Scientist: The binder covers a patch of loops, helices and a strand on the FeS cluster biogenesis domain-containing protein of Ligilactobacillus agilis.

The target is: MYLTVTTEAKEKLAPFADFDLLLDYDDGVGPLSKTGSCTLDGGFRIIAVKPGTYAKDYSETLDSDLGPVRYKDYTDMFMDNNMKLQINPVNKLLKLSGNSSGELTASVAIVDATNN

The starting minibinder is: MLPLILMMAKNFKEGEDEKAIDLFRKYYKHIKDYGMSREFWRMLEEVFRREGLEKYIEKFKKLQ

Folding the sequences together gives this model.
Amino acid sequence: MYLTVTTEAKEKLAPFADFDLLLDYDDGVGPLSKTGSCTLDGGFRIIAVKPGTYAKDYSETLDSDLGPVRYKDYTDMFMDNNMKLQINPVNKLLKLSGNSSGELTASVAIVDATNN
Amino acid sequence: MLPLILMMAKNFKEGEDEKAIDLFRKYYKHIKDYGMSREFWRMLEEVFRREGLEKYIEKFKKLQ
Repeated sequence: MYLTVTTEAKEKLAPFADFDLLLDYDDGVGPLSKTGSCTLDGGFRIIAVKPGTYAKDYSETLDSDLGPVRYKDYTDMFMDNNMKLQINPVNKLLKLSGNSSGELTASVAIVDATNN
Repeated sequence: MLPLILMMAKNFKEGEDEKAIDLFRKYYKHIKDYGMSREFWRMLEEVFRREGLEKYIEKFKKLQ
């Protein structure tokens, strides 16, 4: 699997260059999810963490234009072999798409968890 | 949780039984780690009964 990241999307993530990035499918399960809240809306977030943080939960690695990006092993079912992070030119929100699947997440939140 | 449970059901409906079982094994480890077993089984049983997949509920319970 590979994640392409456009120049504009890289600029949004530049403050986190010295941190680990997680591609997080937020299904309500994990150290960064709301406990007990049920998750009718699965979707991807980008989470920045201190290097090595939550390695047990985010055990898998995805190659990208930003280097390695970690993810939860069971969430690969929602990914594409070729994914792209880019800015939607109309609403200026970060979006995630796949070459075969089309839009995976229309509005990808960037979450700063570097103090966790 | 619902998207993952729906994917398990979809895999059984498509004859991809091993994919569904592998997904369950990966996911349930996280479910246990975060104390969500009761809600997981409630939601899984509701979905699988509606989808005509009741026989797979007991299969999963034997795998936990």

What does that surface offer?

Colleague: The target presents greasy side chains at Y25, V29, Y74, M77 and F78, alongside acidic D27, D57, D73 and D76. The binder meets them mainly with its first two helices. All structures and binding outcomes here are predictions, with no measured affinities behind them.

Scientist: With the starting design as the baseline, what does M36→Q/E51→N do?

Colleague: It is predicted to destabilize the complex greatly. M36, in the binder's third helix, rests against target V29. The more polar glutamine finds no lasting partner, and the binder sits differently. Position 51 makes no stable contact either way, so the lost hydrophobic contact is the likelier cause.

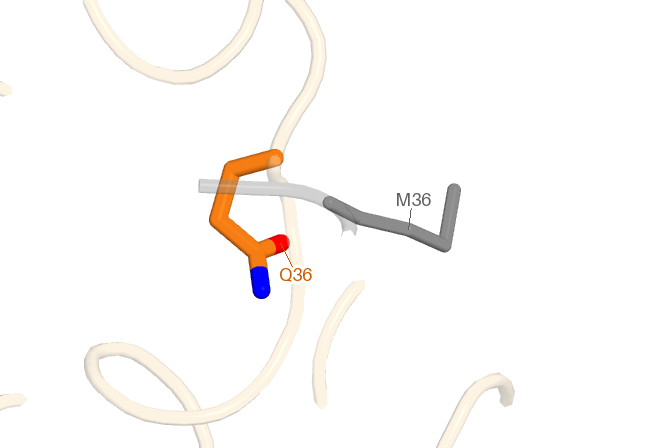
M36→Q, with the old side chain gray and the new one orange; target residues, blue in the close-ups, are too distant to appear here. Throughout, dashed lines are the polar contacts of just the one model drawn; a bond that most other predictions lack is treated as absent in the text.

Scientist: How about K26→L/Y34→P?

Colleague: That variant is far less likely to bind, by the model, and has no reliable placement. In the binder's second helix, K26 lies against target Y74, while Y34 covers target G30 and P31 and hydrogen-bonds to D57. Proline cannot make that bond and may distort the helix, though either replacement could be responsible.

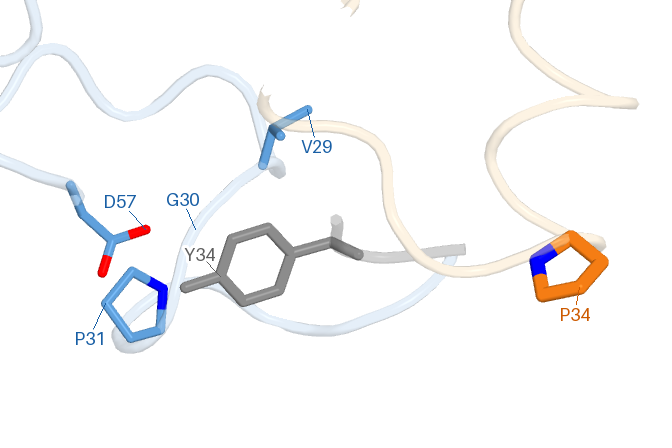
Y34→P, overlaid on the baseline pose beside target V29, G30, P31 and D57.

Scientist: And M7→Y/Y34→E?

Colleague: It underperforms badly in silico. In the first helix, tyrosine keeps M7's contact with target M77 and adds Y74. Glutamate at 34, however, abandons G30, P31 and D57 and only grazes target S33 and T35, perhaps repelled by D57. The binder shifts, gaining some contacts but losing those of its L4 with D27 and F78, and its L23 with M77.

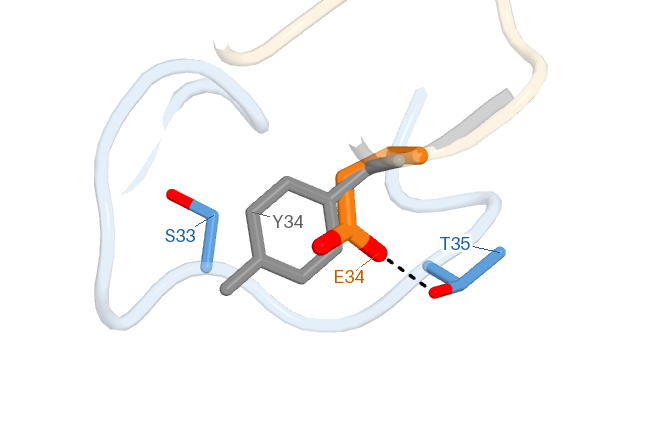
Y34→E near target S33 and T35, with the old binder overlaid on the new pose.

Scientist: What comes of M1→R/M7→V?

Colleague: A much weaker binder is expected, with no dependable pose. The binder's M1 hydrogen-bonds to target D27 backbone to backbone, which arginine could also do in principle. Valine is shorter than methionine and less suited to a helix, so it may fail to reach target M77, but the two effects can't be separated.

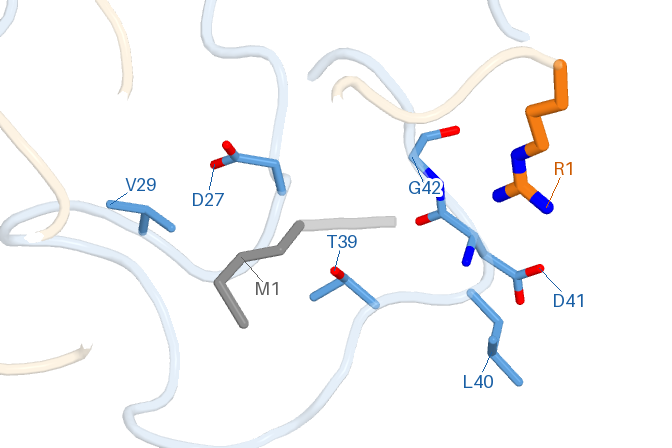
M1→R, overlaid on the baseline pose near target D27, V29, T39 and L40.

Scientist: What about N11→I/Y34→L?

Colleague: This is expected to hurt severely, and the model can't place the binder with confidence. The binder's N11 only brushes target M77, so there is little contact to lose there. Leucine at 34 stays hydrophobic but cannot hydrogen-bond to target D57, a possible reason for the decline.

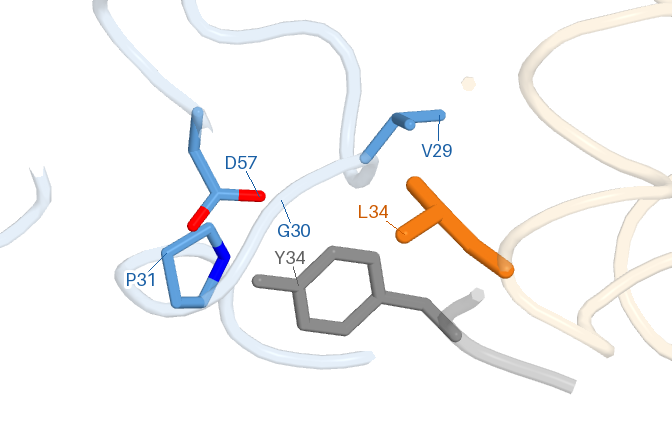
Y34→L beside target V29, G30, P31 and D57.

Scientist: Where does Y27→L/I31→M land?

Colleague: It underperforms by a wide margin in silico, with an uncertain pose. In the second helix, the binder's Y27 sits against target V29 and Y74 and hydrogen-bonds to D27, while I31 also touches V29. Both replacements are greasy, so shape or the missing hydroxyl may be the trouble.

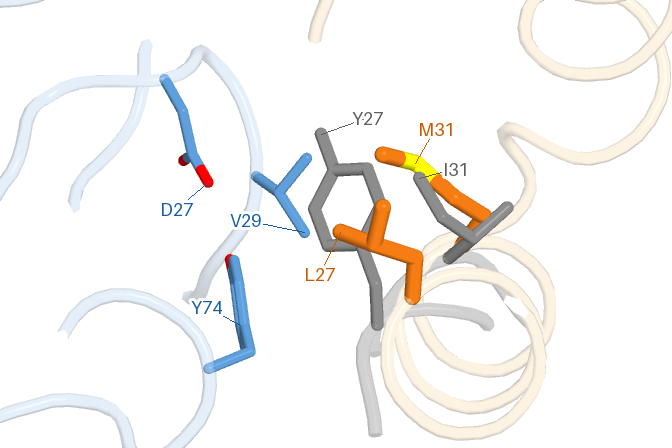
Y27→L/I31→M with target D27, V29 and Y74.

Scientist: How does M1→Y/L4→S fare?

Colleague: It is predicted to destabilize the complex sharply, leaving no trustworthy pose. L4, in the binder's first helix, nestles among target Y25, D27, Y74 and F78, and serine would fill little of that space. A bulky ring at position 1 might also disturb the backbone bond to D27.

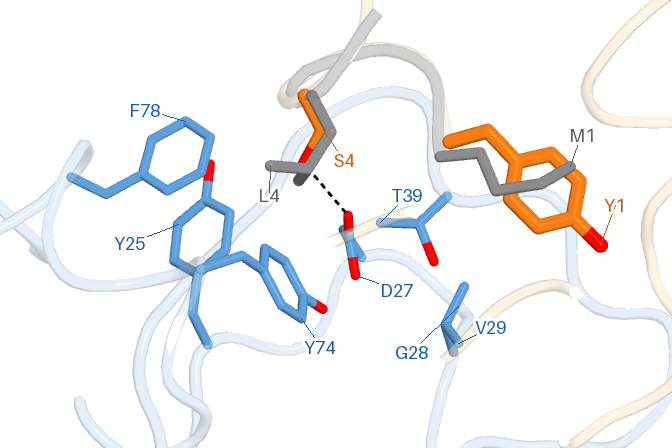
M1→Y/L4→S among target Y25, D27, V29, Y74 and F78.

Scientist: And L4→T/Y27→F?

Colleague: This pair is predicted to stabilize the complex, and it becomes the baseline. Phenylalanine keeps the ring against target V29 and Y74 while giving up the hydrogen bond to D27. Threonine retains only Y74 of leucine's partners. So that bond is dispensable in this combination, but the thinner contacts don't explain the gain, and neither replacement can take the credit alone.

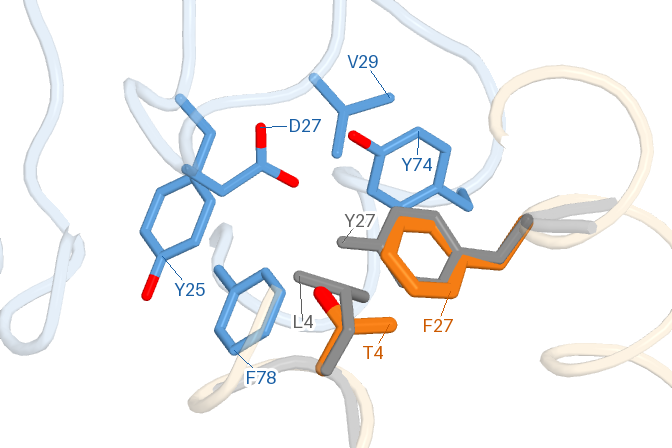
L4→T/Y27→F with target Y25, D27, V29, Y74 and F78.

Scientist: From there, what does F27→M/M36→E do?

Colleague: The model makes it much less likely to bind. Methionine at 27 holds target Y74 but loses V29, and glutamate at 36 merely skims G28 and V29. The binder's M1 picks up V29, while its M7 loses F78. Trading a ring and a greasy chain for a flexible chain and a charge plausibly leaves V29 poorly covered.

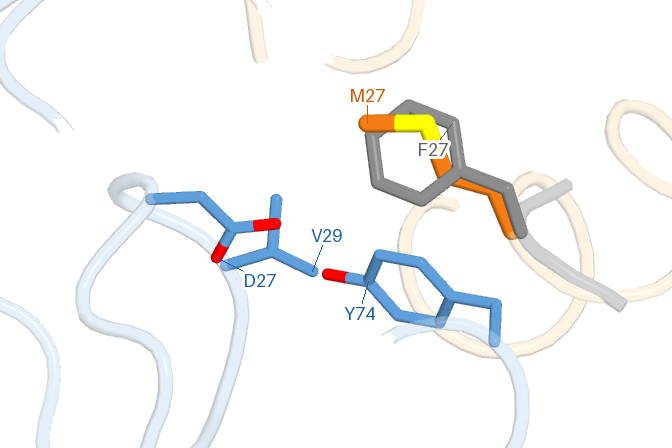
F27→M beside target D27, V29 and Y74.

Scientist: What happens with F27→D/Y34→F?

Colleague: It is expected to be a far weaker binder, without a credible pose. Aspartate would put a negative charge against hydrophobic V29 and near the target's own D27. Phenylalanine at 34 keeps the ring but lacks a hydroxyl for target D57. Either could contribute.

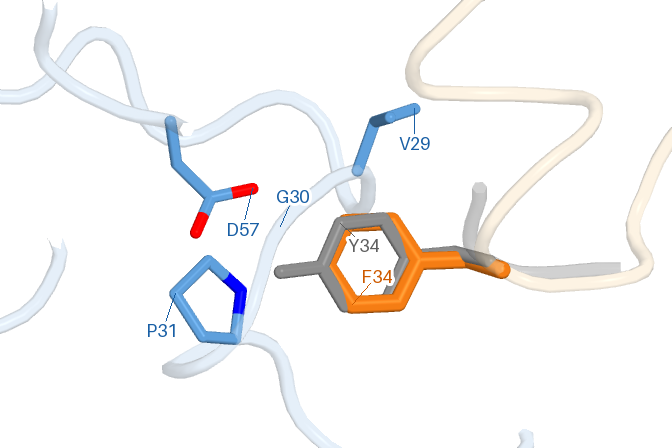
Y34→F, overlaid on the baseline pose beside target V29, G30, P31 and D57.

Scientist: How about L2→E/F27→V?

Colleague: That is expected to hurt a great deal. L2, at the start of the binder's first helix, leans on target L40, whereas glutamate has no consistent partner. Valine at 27 touches Y74 but not V29, and the binder's M36 loses V29 too. This suggests that a ring is what bridges those target residues.

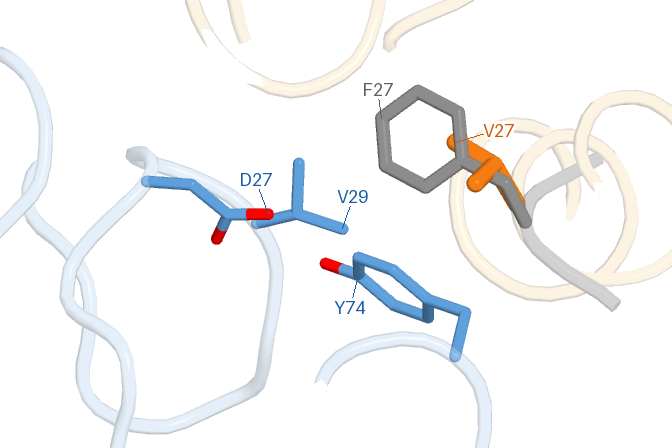
F27→V beside target D27, V29 and Y74.

Scientist: And M7→F/K26→F?

Colleague: In silico it underperforms heavily, and its placement is unresolved. In the baseline, the binder's M7 touches target M77 and F78, and K26 lies along D73 and Y74. Rigid rings may fit poorly where flexible chains sat, and losing lysine removes a positive charge beside an aspartate.

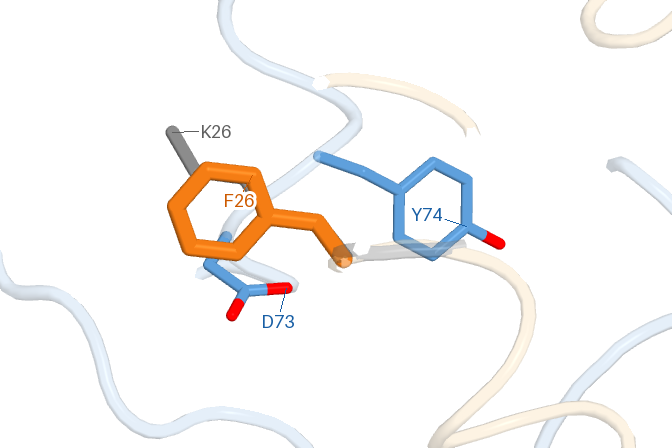
K26→F next to target D73 and Y74.

Scientist: What does M1→H/T4→N give?

Colleague: A large destabilization of the complex is predicted. Asparagine keeps target Y74, adds F78 and hydrogen-bonds to D27. But histidine touches target C38 in place of M1's backbone bond to D27, and the binder's I31 and M36 both lose V29. Those losses seem to outweigh the local gains.

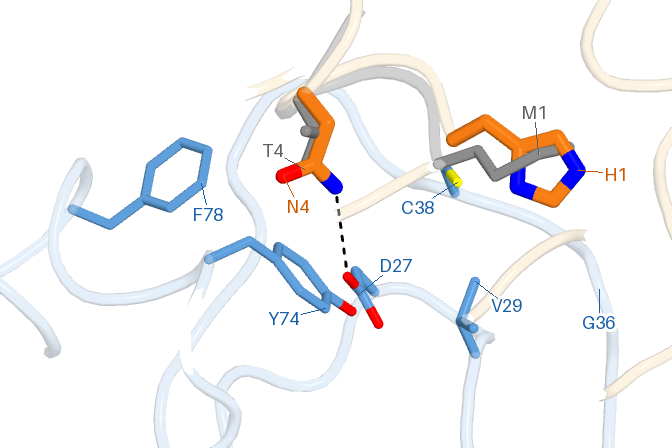
M1→H/T4→N near target D27, V29, C38, Y74 and F78.

Scientist: How does L2→M/Y34→N compare?

Colleague: It is about as likely to bind, by the model, so the baseline stays. Asparagine loses target P31 but keeps G30 and the hydrogen bond to D57. Methionine at 2 lets go of L40, while the binder's T4 and L23 lose Y74 and its M7 loses F78. Neither the L40 contact nor a ring at 34 looks essential, and the retained bond may be why asparagine is tolerated.

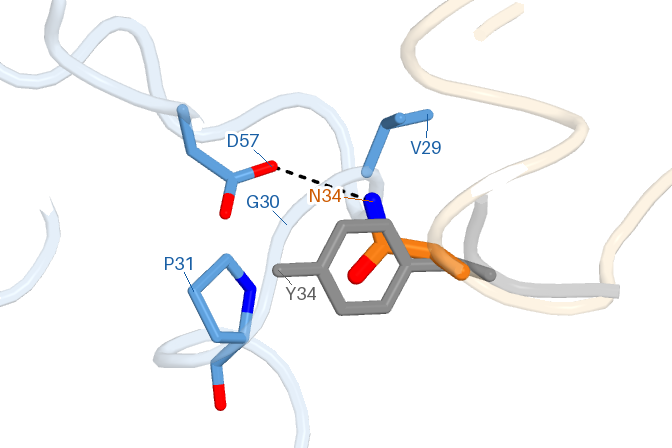
Y34→N beside target V29, G30, P31 and D57.

Scientist: What about P3→S/L23→K?

Colleague: It outperforms the baseline in silico and takes its place. In the first helix, serine swaps proline's contacts with target Y25 and G42 for a hydrogen bond to Y25. In the second, lysine gives up Y74, keeps M77 with its long chain, and forms a salt bridge with target D76. The binder's T4 also gains M77 and F78. Both replacements find suitable polar partners, though their shares are unknown.

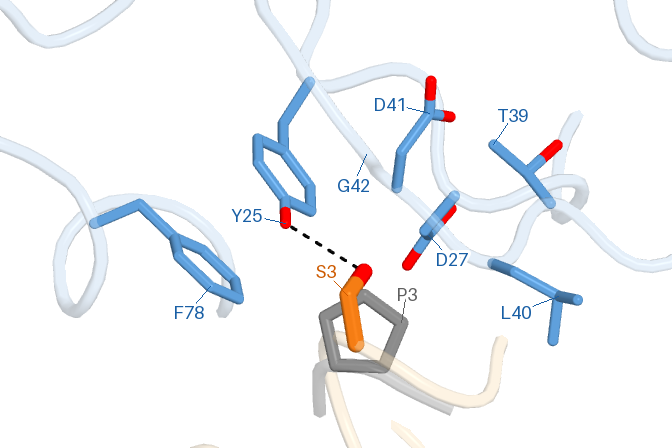
P3→S near target Y25, D27, L40, G42 and F78.

Scientist: And T4→V/Y34→A?

Colleague: A weaker binder is expected, so it isn't carried forward. In this baseline, T4 hydrogen-bonds to target D27. Similarly shaped valine keeps Y74, M77 and F78 but cannot make that bond. Alanine loses P31 and D57 and scarcely reaches G30. The binder's S3 gains F78, but its D33 comes near the like-charged target D57. Either lost hydrogen bond could matter.

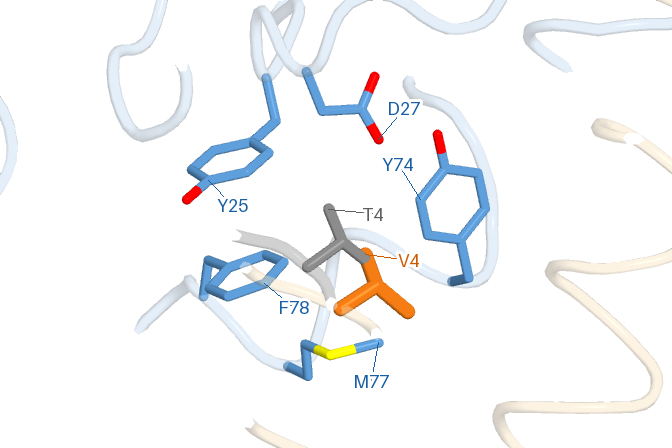
T4→V among target Y25, D27, Y74, M77 and F78.

Scientist: Which design comes out best overall?

Colleague: The one carrying P3→S/L4→T/L23→K/Y27→F. It is expected to be a much stronger binder than the start, and its interface is modelled with confidence.

Its sequence is: MLSTILMMAKNFKEGEDEKAIDKFRKFYKHIKDYGMSREFWRMLEEVFRREGLEKYIEKFKKLQ

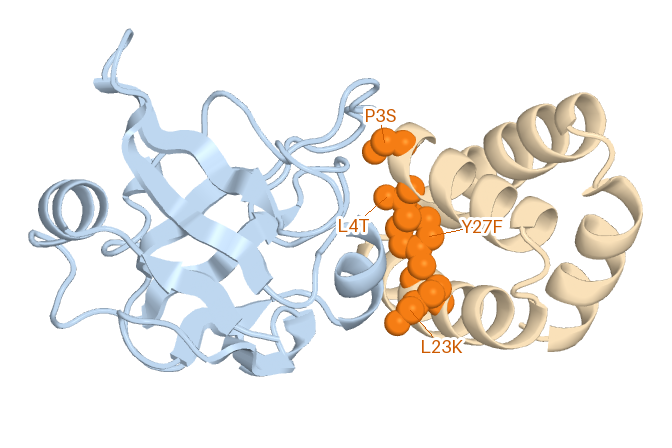
The final complex, with the target pale blue, the binder pale orange and side chains that differ from the start as orange spheres.

Scientist: So what does this target want from a binder?

Colleague: The predictions favor hydrophobic cover for target V29 and Y74, centered on phenylalanine at binder position 27, with I31 and M36 also against V29. They favor flexible M7 on target M77 and F78, and threonine at 4, which touches that same patch while hydrogen-bonding to D27. M1 adds a backbone bond to D27.

Around that core, the favored design supplies polar partners: binder S3 for target Y25, K23 for D76, H30 for D73 and D33 for K56, with K26 alongside D73 and Y74. Position 34 seems to want a hydrogen-bond donor that reaches D57, either tyrosine or asparagine.

The predictions argue against non-aromatic residues at 27, polar or acidic ones at 36, an acid or proline at 34, and extra rings at 7 and 26. Since every variant pairs two replacements, these preferences remain inferences.